Researcher: The target is a bacterial MmcQ/YjbR family DNA-binding protein: MITPDDFRRLALALPQAVEGAHMGTVDFRCGKIFATLGNPDGAWAMVKLTPDQQEMRVAAEPEIFTPVPGGWGRGGATRLRLAACDEATARGALLDAWRNVAPKKLLGANV

The starting binder is an antibody Fv, numbered sequentially along each chain: VH: EVQLVQSGAEVKKPGSSVKVSCKASGGTFNKYEISWVRQAPGQGLEWMGVILLKYGTTNYAQKFQGRVTITADESTSTAYMELSSLRSEDTAVYYCARWAFTSELEISWGQGTLVTVSS VL: NFMLTQPHSVSESPGKTVTISCTRSSGSIGDDKVQWYQQRPGSAPTTVIYEDDKRLSGVPDRFSGSIDSSSNSASLTISGLKTEDEADYYCQSSDLYTLDDVFGGGTKLTVL

This is the structural model for those sequences.
């Protein structure tokens, strides 16, 4: 079990990650959005995975990960249930999402 | 090949509800999401909402929040859209559309269901 | 929701090339994938392009999709125009904050 603050801390620990918000939803960017927190409510986060990464995580841990319905979910966006998730799982999912949007220069520095 | 067959045309009075069905054939039912899109006479396409069939999760357009309910029945491979408190401006052709979720890219549209709301 | 703006109508002669634009009002067009749908008169829509530039199986290669970040727009290009291409065309993307799918207003293509 992790809290919204735990997820936020893990997201902001990634290189050049910055926090924003729009319409009550917190987002995390490395240039582009890689994660959100608080949609539909405080029980949920979202990570922008690839479709392959989404399939793997949903299959392995369906109590934690479910696809977002609609166009974002078809692109790989995946909801993460905070109450069912541990820190290691959240850190791994956030790293995947961050790597999907991070500038190439940063990927070399953080391998 | 995946086919979506929708229920027949309906005539409704203002204030009533309509429930349109969308039966899928071919493929595994719970590997899909079903969107509902309507088109008023002479107008463009308007997204109403979506259900992700495996998980039963939904998302509804704000305009329809509180009036639309999207459900599914895996045993009959059928999705449903119910619109309540009907008004004359709800007169439209209602389409279901299916996207394969995750590993299969199958995209298909139902034939449409005309719903006419008149007194 | 952001809006997707399309020209109301376009026309071109058989054999020529037409481009239908789809301009996003806020946020970046590149934030999410763009789909294109074709609707012939009296028919249900069909999908022609998904994920910006991918053709659905069975769609002729004279249909192509593209993204232009500088104008914040997507485009559907139809080359070698045929009379059977006469239809309404809709772009569609998704809003991050509402999670809604958003349709453009539609473009009527006339082949003269």
């Amino acid at each position: 079990m992790i809290t919204p603050d735990d997820f936020r801390r893990l997201a902001l620990a990634l290189p050049q990650a910055v926090e924003g918000a729009h319409m009550g939803t917190v987002d995390f960017r490395c240039g582009k959005i890689f994660a959100t927190l608080g949609n539909p409510d405080g029980a949920w986060a979202m990570v922008k995975l690839t479709p392959d990464q989404q399939e793997m995580r949903v299959a392995a841990e369906p109590e934690i990960f479910t696809p977002v319905p609609g166009g974002w979910g078809r692109g790989g966006a995946t909801r993460l249930r905070l109450a069912a998730c541990d820190e290691a799982t959240a850190r791994g999912a956030l790293l995947d999402a961050w790597r999907n949007v991070a500038p190439k220069k940063l990927l070399g520095a953080n391998v | 090949e995946v086919q979506l067959v929708q229920s027949g045309a309906e005539v409704k009075k203002p204030g009533s509800s309509v429930k349109v069905s969308c039966k899928a054939s071919g493929g595994t039912f719970n590997k899909y999401e079903i969107s509902w899109v309507r088109q008023a006479p002479g107008q463009g396409l308007e997204w109403m909402g979506v259900i992700l069939l495996k998980y039963g999760t939904t998302n509804y357009a704000q305009k329809f929040q509180g009036r639309v309910t999207i459900t599914a029945d895996e045993s009959t491979s059928t999705a449903y859209m119910e619109l309540s408190s009907l008004r004359s401006e709800d007169t439209a052709v209602y389409y279901c559309a299916r996207w394969a979720f995750t590993s299969e890219l199958e995209i298909s549209w139902g034939q449409g269901t005309l719903v006419t709301v008149s007194s | 929701n952001f809006m997707l703006t399309q020209p109301h109508s376009v026309s071109e002669s058989p054999g020529k090339t037409v481009t239908i634009s789809c301009t996003r009002s806020s946020g970046s067009i590149g934030d999410d994938k763009v789909q294109w749908y074709q609707q012939r008169p009296g028919s249900a829509p069909t999908t022609v392009i998904y994920e910006d530039d991918k053709r659905l199986s069975g769609v002729p290669d004279r249909f192509s999709g593209s993204i232009d970040s500088s104008s914040n727009s997507a485009s559907l290009t139809i080359s070698g125009l045929k009379t059977e291409d006469e239809a309404d065309y809709y772009c569609q993307s998704s809003d991050l904050y509402t999670l809604d799918d958003v349709f453009g207003g539609g473009t009527k293509l006339t082949v003269l």

Where do they meet?

Modeller: The site centres on the target's stretch from T66 to R74, which runs from a strand through a loop into a helix. Heavy-chain CDR-H2 covers target T66, P67 and P69, while heavy-chain E33 and W99 meet target R74. The light chain surrounds target W72 and reaches across to target H22, D27, R29 and I33. All structures and binding effects here are computed, and none has been tested experimentally.

Researcher: How does heavy-chain L52F with light-chain L96W fare? The first leucine rests against target P67 and P69, the second against target I33 and W72.

Modeller: Predicted binding is far weaker, and the variant has no reliable docked position. One or both aromatic rings may be too bulky for a space that fits leucine, but their effects cannot be separated.

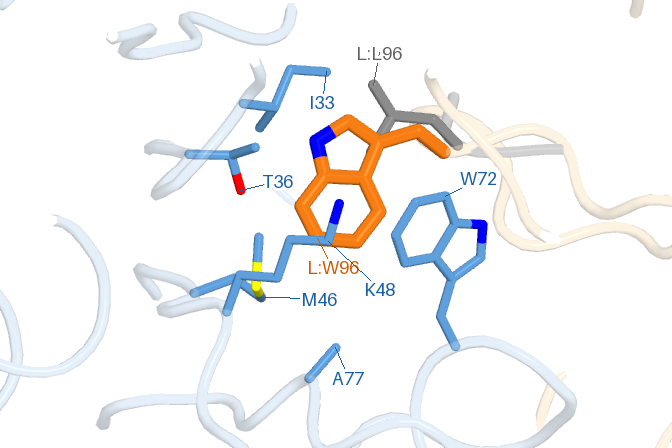
Light-chain L96W is shown with the old side chain gray, the new one orange, and target residues including I33 and W72 blue. Dashes in these pictures mark polar contacts in a single prediction; only those that persist from model to model count as bonds in the text.

Researcher: What about heavy-chain V50W? That CDR-H2 valine touches target P69.

Modeller: The predicted effect is strongly negative. No trustworthy complex emerges, so the reason is an inference: tryptophan probably needs more room than the target loop leaves. The starting design remains the parent sequence, on which the next mutation is made.

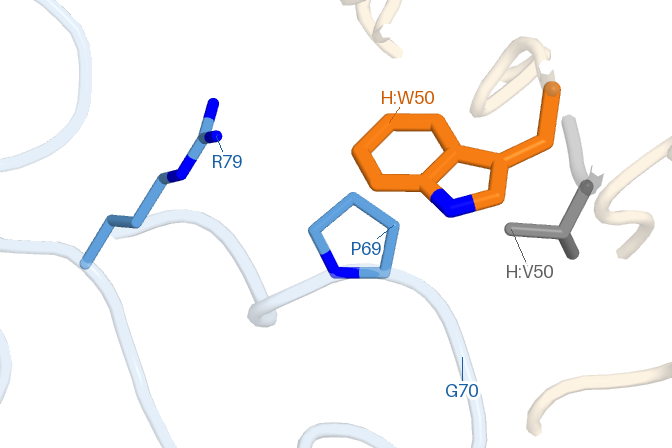
Heavy-chain V50W is shown beside target P69, G70 and R79.

Researcher: Heavy-chain Y55, also in CDR-H2, lies against target T66 and P67. What does Y55V do?

Modeller: It is predicted to be neutral and is not kept. Valine only grazes target T66, and light-chain L99 loses its contact with target W72. The tyrosine ring seems to contribute less than its position suggests.

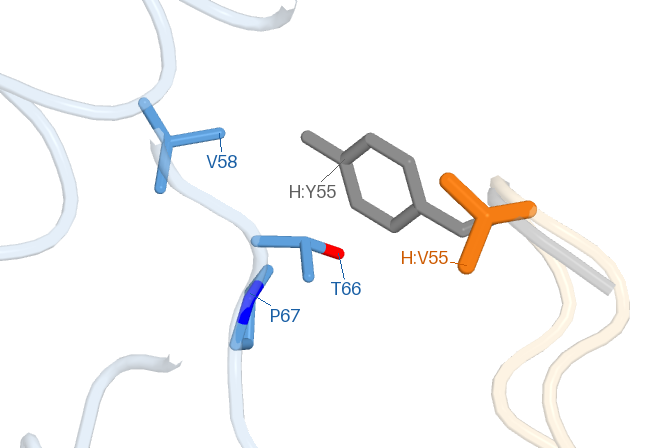
Heavy-chain Y55V appears with target V58, T66 and P67.

Researcher: And heavy-chain T102R? This CDR-H3 threonine has no consistent target contact.

Modeller: The variant is predicted to bind better and becomes the parent sequence. Arginine lies against target P51 and hydrogen-bonds to target Q54. Its length and polar tip probably let it engage a helix that threonine cannot reach.

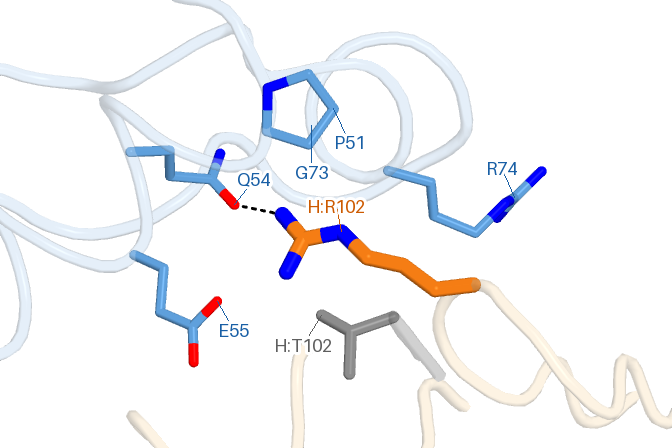
Heavy-chain T102R is shown near target P51, Q54 and R74, with the old binder laid onto the new pose.

Researcher: What happens with heavy-chain F101L plus light-chain Y97N? The CDR-H3 phenylalanine brushes target P67 and R74. The CDR-L3 tyrosine contacts target H22, T25, D27 and I33, and hydrogen-bonds to target D27 and, through its backbone, N39.

Modeller: The pair is predicted to be deleterious and is dropped. Leucine makes no lasting contact, and asparagine keeps only target H22 and the backbone bond to N39, although light-chain L96 gains target M46. Losing the tyrosine's ring and hydroxyl is a plausible cause, but this variant alone cannot establish that.

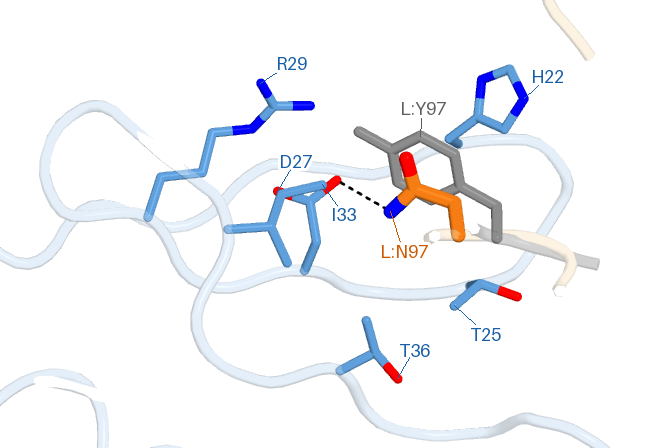
Light-chain Y97N is shown among target H22, T25, D27, R29 and I33.

Researcher: Heavy-chain N59 in CDR-H2 has no regular partner on the target. How does N59D compare?

Modeller: It ranks lower, so the parent sequence stands. Aspartate finds no partner either, while light-chain D31 gains contact with target W72. These contacts do not explain the loss, though an unpaired charge near an interface can be costly.

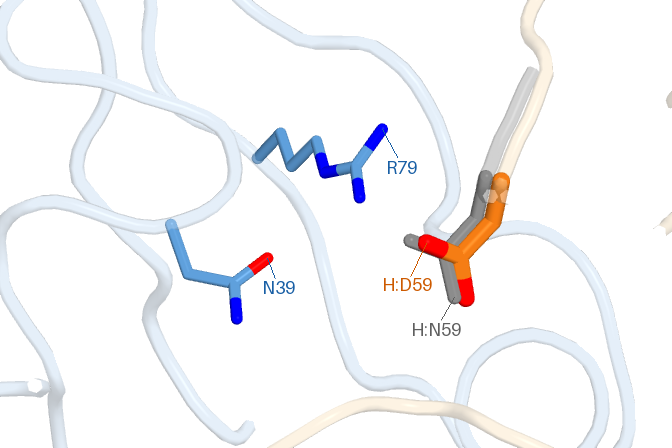
Heavy-chain N59D appears with target N39 and R79.

Researcher: Nearby, heavy-chain T57 grazes target T66 and P69. What about T57S?

Modeller: Predicted binding is about the same, and threonine stays. Serine lightly touches target P67 and P69, and heavy-chain F101 picks up target G73. The threonine's methyl group appears dispensable.

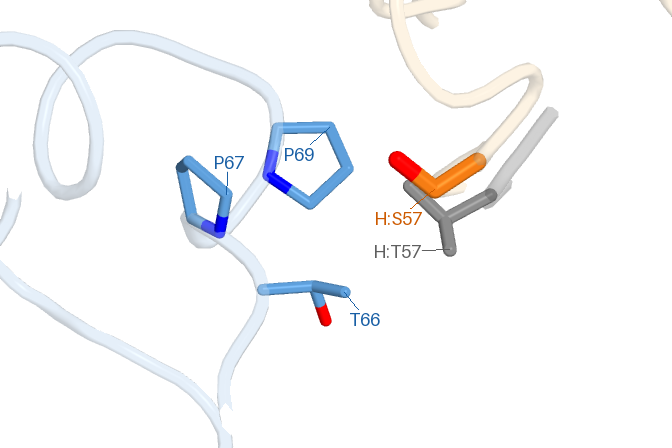
Heavy-chain T57S is shown beside target T66, P67 and P69.

Researcher: Heavy-chain E33 in CDR-H1 forms a salt bridge with target R74, and touches target G70 while hydrogen-bonding to its backbone. What does E33D do?

Modeller: The predicted effect is neutral, so glutamate remains. Aspartate preserves both the salt bridge and the hydrogen bond, suggesting that the carboxylate matters more than side-chain length. Elsewhere, heavy-chain F101 meets target G73, and light-chain Y97 hydrogen-bonds to target R29.

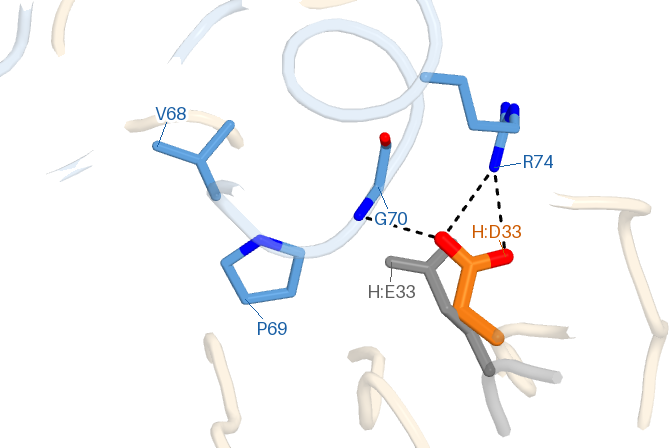
Heavy-chain E33D is shown with target V68, P69, G70 and R74.

Researcher: Heavy-chain W99 in CDR-H3 also lies against target R74. And W99F?

Modeller: It ranks about level with the parent sequence and is not adopted. Phenylalanine still meets target R74, so a smaller aromatic face seems sufficient for that cationic side chain. Heavy-chain T57 and N59 gain target P69, light-chain S94 gains target G71, and heavy-chain Y55 loses target T66.

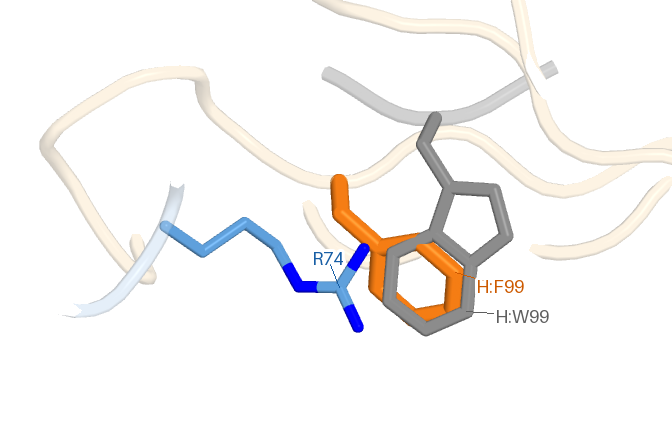
Heavy-chain W99F appears beside target R74.

Researcher: What about heavy-chain F101L alone, replacing the ring that brushes target P67 and R74?

Modeller: It is predicted to be neutral and is not carried forward. Leucine retains only a glancing contact with target R74. This points to light-chain Y97N as the likely source of the earlier pair's loss.

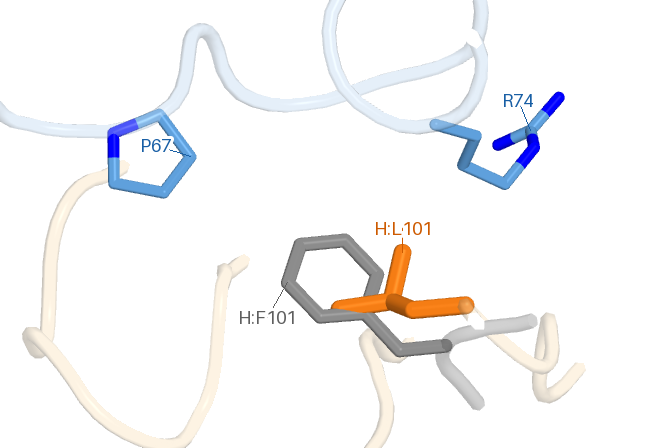
Heavy-chain F101L is shown with target P67 and R74.

Researcher: How does heavy-chain E104P with light-chain D100G fare? Neither original residue, in CDR-H3 and CDR-L3 respectively, consistently touches the target.

Modeller: The predicted effect is positive, and both mutations join the parent sequence. Neither new residue makes a lasting contact, but heavy-chain F101 gains target G73 and light-chain L96 gains target M46. Proline restricts a backbone and glycine frees it, so the loops may settle differently. Removing negative charge could also help, and neither mutation can be credited alone.

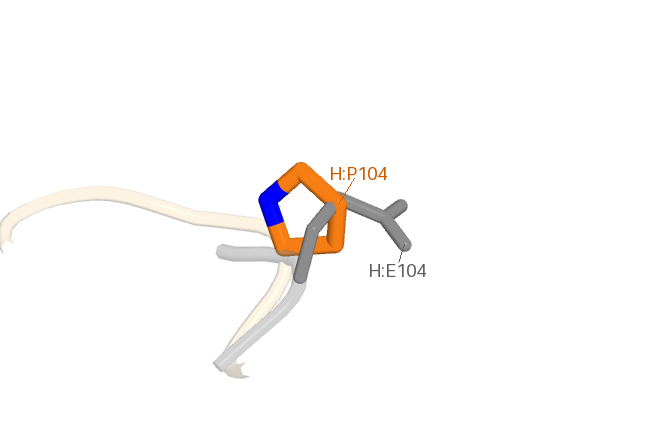
Heavy-chain E104P is shown with no target residue close enough to draw.

Researcher: Back at heavy-chain V50, which still touches target P69, what does V50Y do?

Modeller: The variant is predicted to bind far worse and is discarded. Tyrosine contacts target P69 and G70 and hydrogen-bonds to the P69 backbone. However, heavy-chain F101 loses target P67, and heavy-chain R102 loses its bond to target Q54. A large ring here probably displaces the binder, which would also fit the tryptophan result: local gains can cost contacts elsewhere.

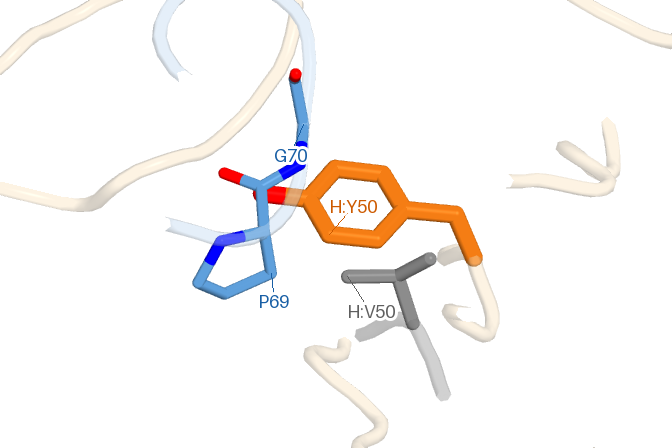
Heavy-chain V50Y appears beside target P69 and G70.

Researcher: And light-chain S94M with L96F, both in CDR-L3? The serine's backbone hydrogen-bonds to target W72, and the leucine sits among target I33, M46, K48 and W72.

Modeller: Predicted binding is weaker, so neither is kept. Methionine touches target G71 and W72, but the backbone bond is gone. Phenylalanine keeps the leucine's partners and adds target T36. The lost bond or crowding by either larger side chain could be responsible.

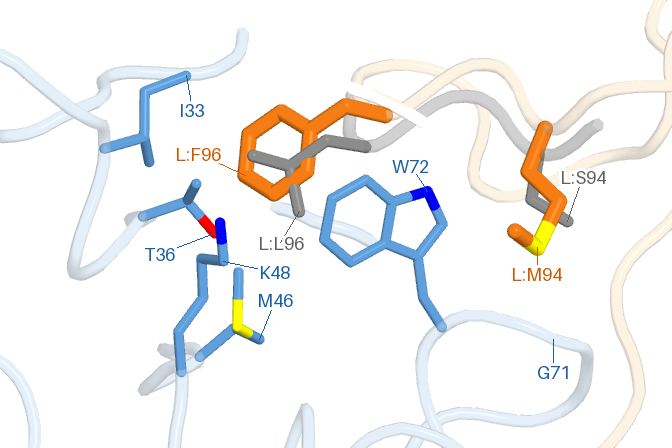
Light-chain S94M and L96F are shown among target I33, T36, M46, K48, G71 and W72.

Researcher: Light-chain T98, in the same loop, only skims target N39. What about T98N?

Modeller: The predicted effect is negative, and threonine stays. Asparagine skims target N39 too, while heavy-chain Y55 loses target T66. That contact also disappears in a neutral variant, so the contacts offer no clear explanation.

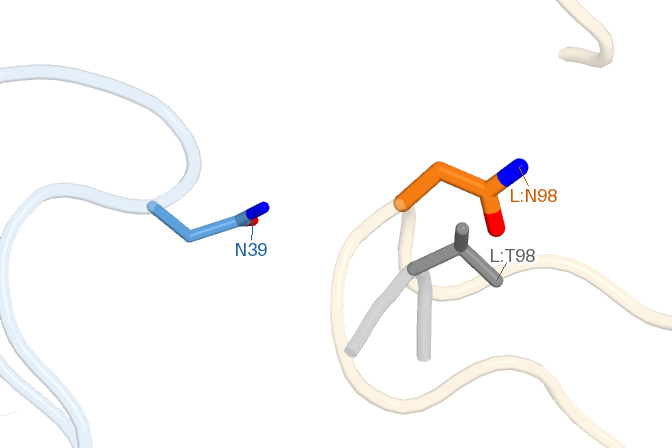
Light-chain T98N appears with target N39.

Researcher: Heavy-chain T57 now lightly touches target T66, P67 and P69. How does T57Y compare?

Modeller: It ranks lower and is set aside. Tyrosine lies against target P69 and R79, heavy-chain R102 gains contact and a backbone hydrogen bond with target P51, and light-chain N1 reaches target M23. Yet heavy-chain E33 no longer fits against target G70. Since serine is tolerated here, the ring's bulk may shift the fit around the target loop.

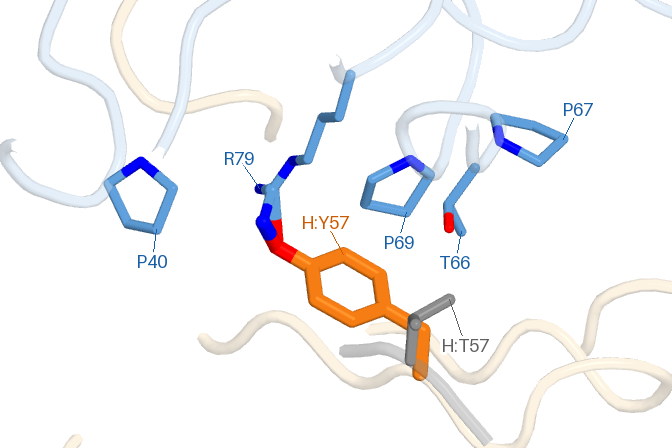
Heavy-chain T57Y is shown near target T66, P67, P69 and R79.

Researcher: Heavy-chain L105 in CDR-H3 makes no consistent target contact. What does L105G do?

Modeller: It is predicted to be beneficial and enters the parent sequence. Glycine has no regular partner either, but heavy-chain R102 comes to rest against target P51. The benefit is probably indirect, with less bulk or a freer backbone letting CDR-H3 settle against the target helix.

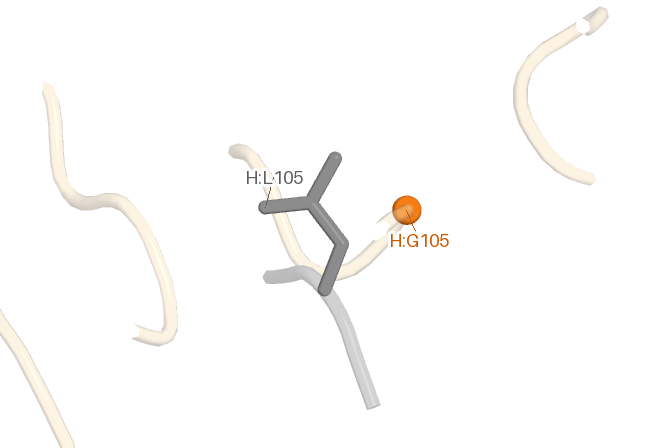
Heavy-chain L105G is shown with no target residue near enough to include.

Researcher: What about heavy-chain E33K with light-chain L96M? The glutamate holds target G70 and R74 through its hydrogen bond and salt bridge, and the leucine touches target I33, M46 and W72.

Modeller: The pair is predicted to be strongly deleterious and is not kept. No dependable bound arrangement emerges. Lysine would replace attraction to target R74 with repulsion, making it the likelier cause, although methionine's share is not isolated.

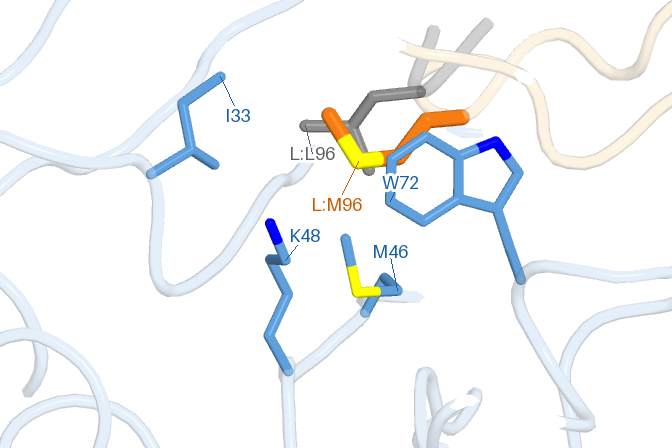
Light-chain L96M appears among target I33, M46, K48 and W72.

Researcher: Which design ranks highest overall?

Modeller: The one carrying heavy-chain T102R, E104P and L105G with light-chain D100G. Its predicted binding is far stronger than the starting design's, and its interface is modelled with confidence. Its sequence is: VH: EVQLVQSGAEVKKPGSSVKVSCKASGGTFNKYEISWVRQAPGQGLEWMGVILLKYGTTNYAQKFQGRVTITADESTSTAYMELSSLRSEDTAVYYCARWAFRSPGEISWGQGTLVTVSS VL: NFMLTQPHSVSESPGKTVTISCTRSSGSIGDDKVQWYQQRPGSAPTTVIYEDDKRLSGVPDRFSGSIDSSSNSASLTISGLKTEDEADYYCQSSDLYTLGDVFGGGTKLTVL

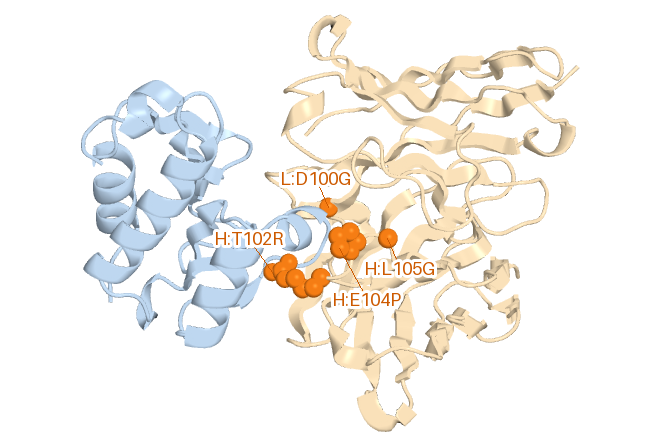
The whole final complex is shown with the target pale blue, the binder pale orange, and side chains that differ from the start as orange spheres.

Researcher: So what does this target want from a binder?

Modeller: Around target R74, the predictions favor an acid at heavy-chain 33, either glutamate or aspartate, and accept tryptophan or phenylalanine at heavy-chain 99. They favor arginine at heavy-chain 102 to reach target P51 and Q54, and compact residues at heavy-chain 50 and 57 beside target P69. Heavy-chain 55 and 101 tolerate smaller hydrophobic side chains.

At light-chain 97, they favor tyrosine, which in the final model covers target H22, T25 and I33 and hydrogen-bonds to target D27 and R29. Light-chain D32, S94, L96 and L99 enclose target W72. Keeping light-chain S94 and L96 and heavy-chain L52 looks prudent, though that evidence comes only from paired mutations. Away from direct contact, the predictions favor glycine at heavy-chain 105, and heavy-chain P104 together with light-chain G100.

They disfavor large aromatics at heavy-chain 50 and 57, aspartate at heavy-chain 59, asparagine at light-chain 98 and probably 97, and, by inference, a positive charge facing target R74.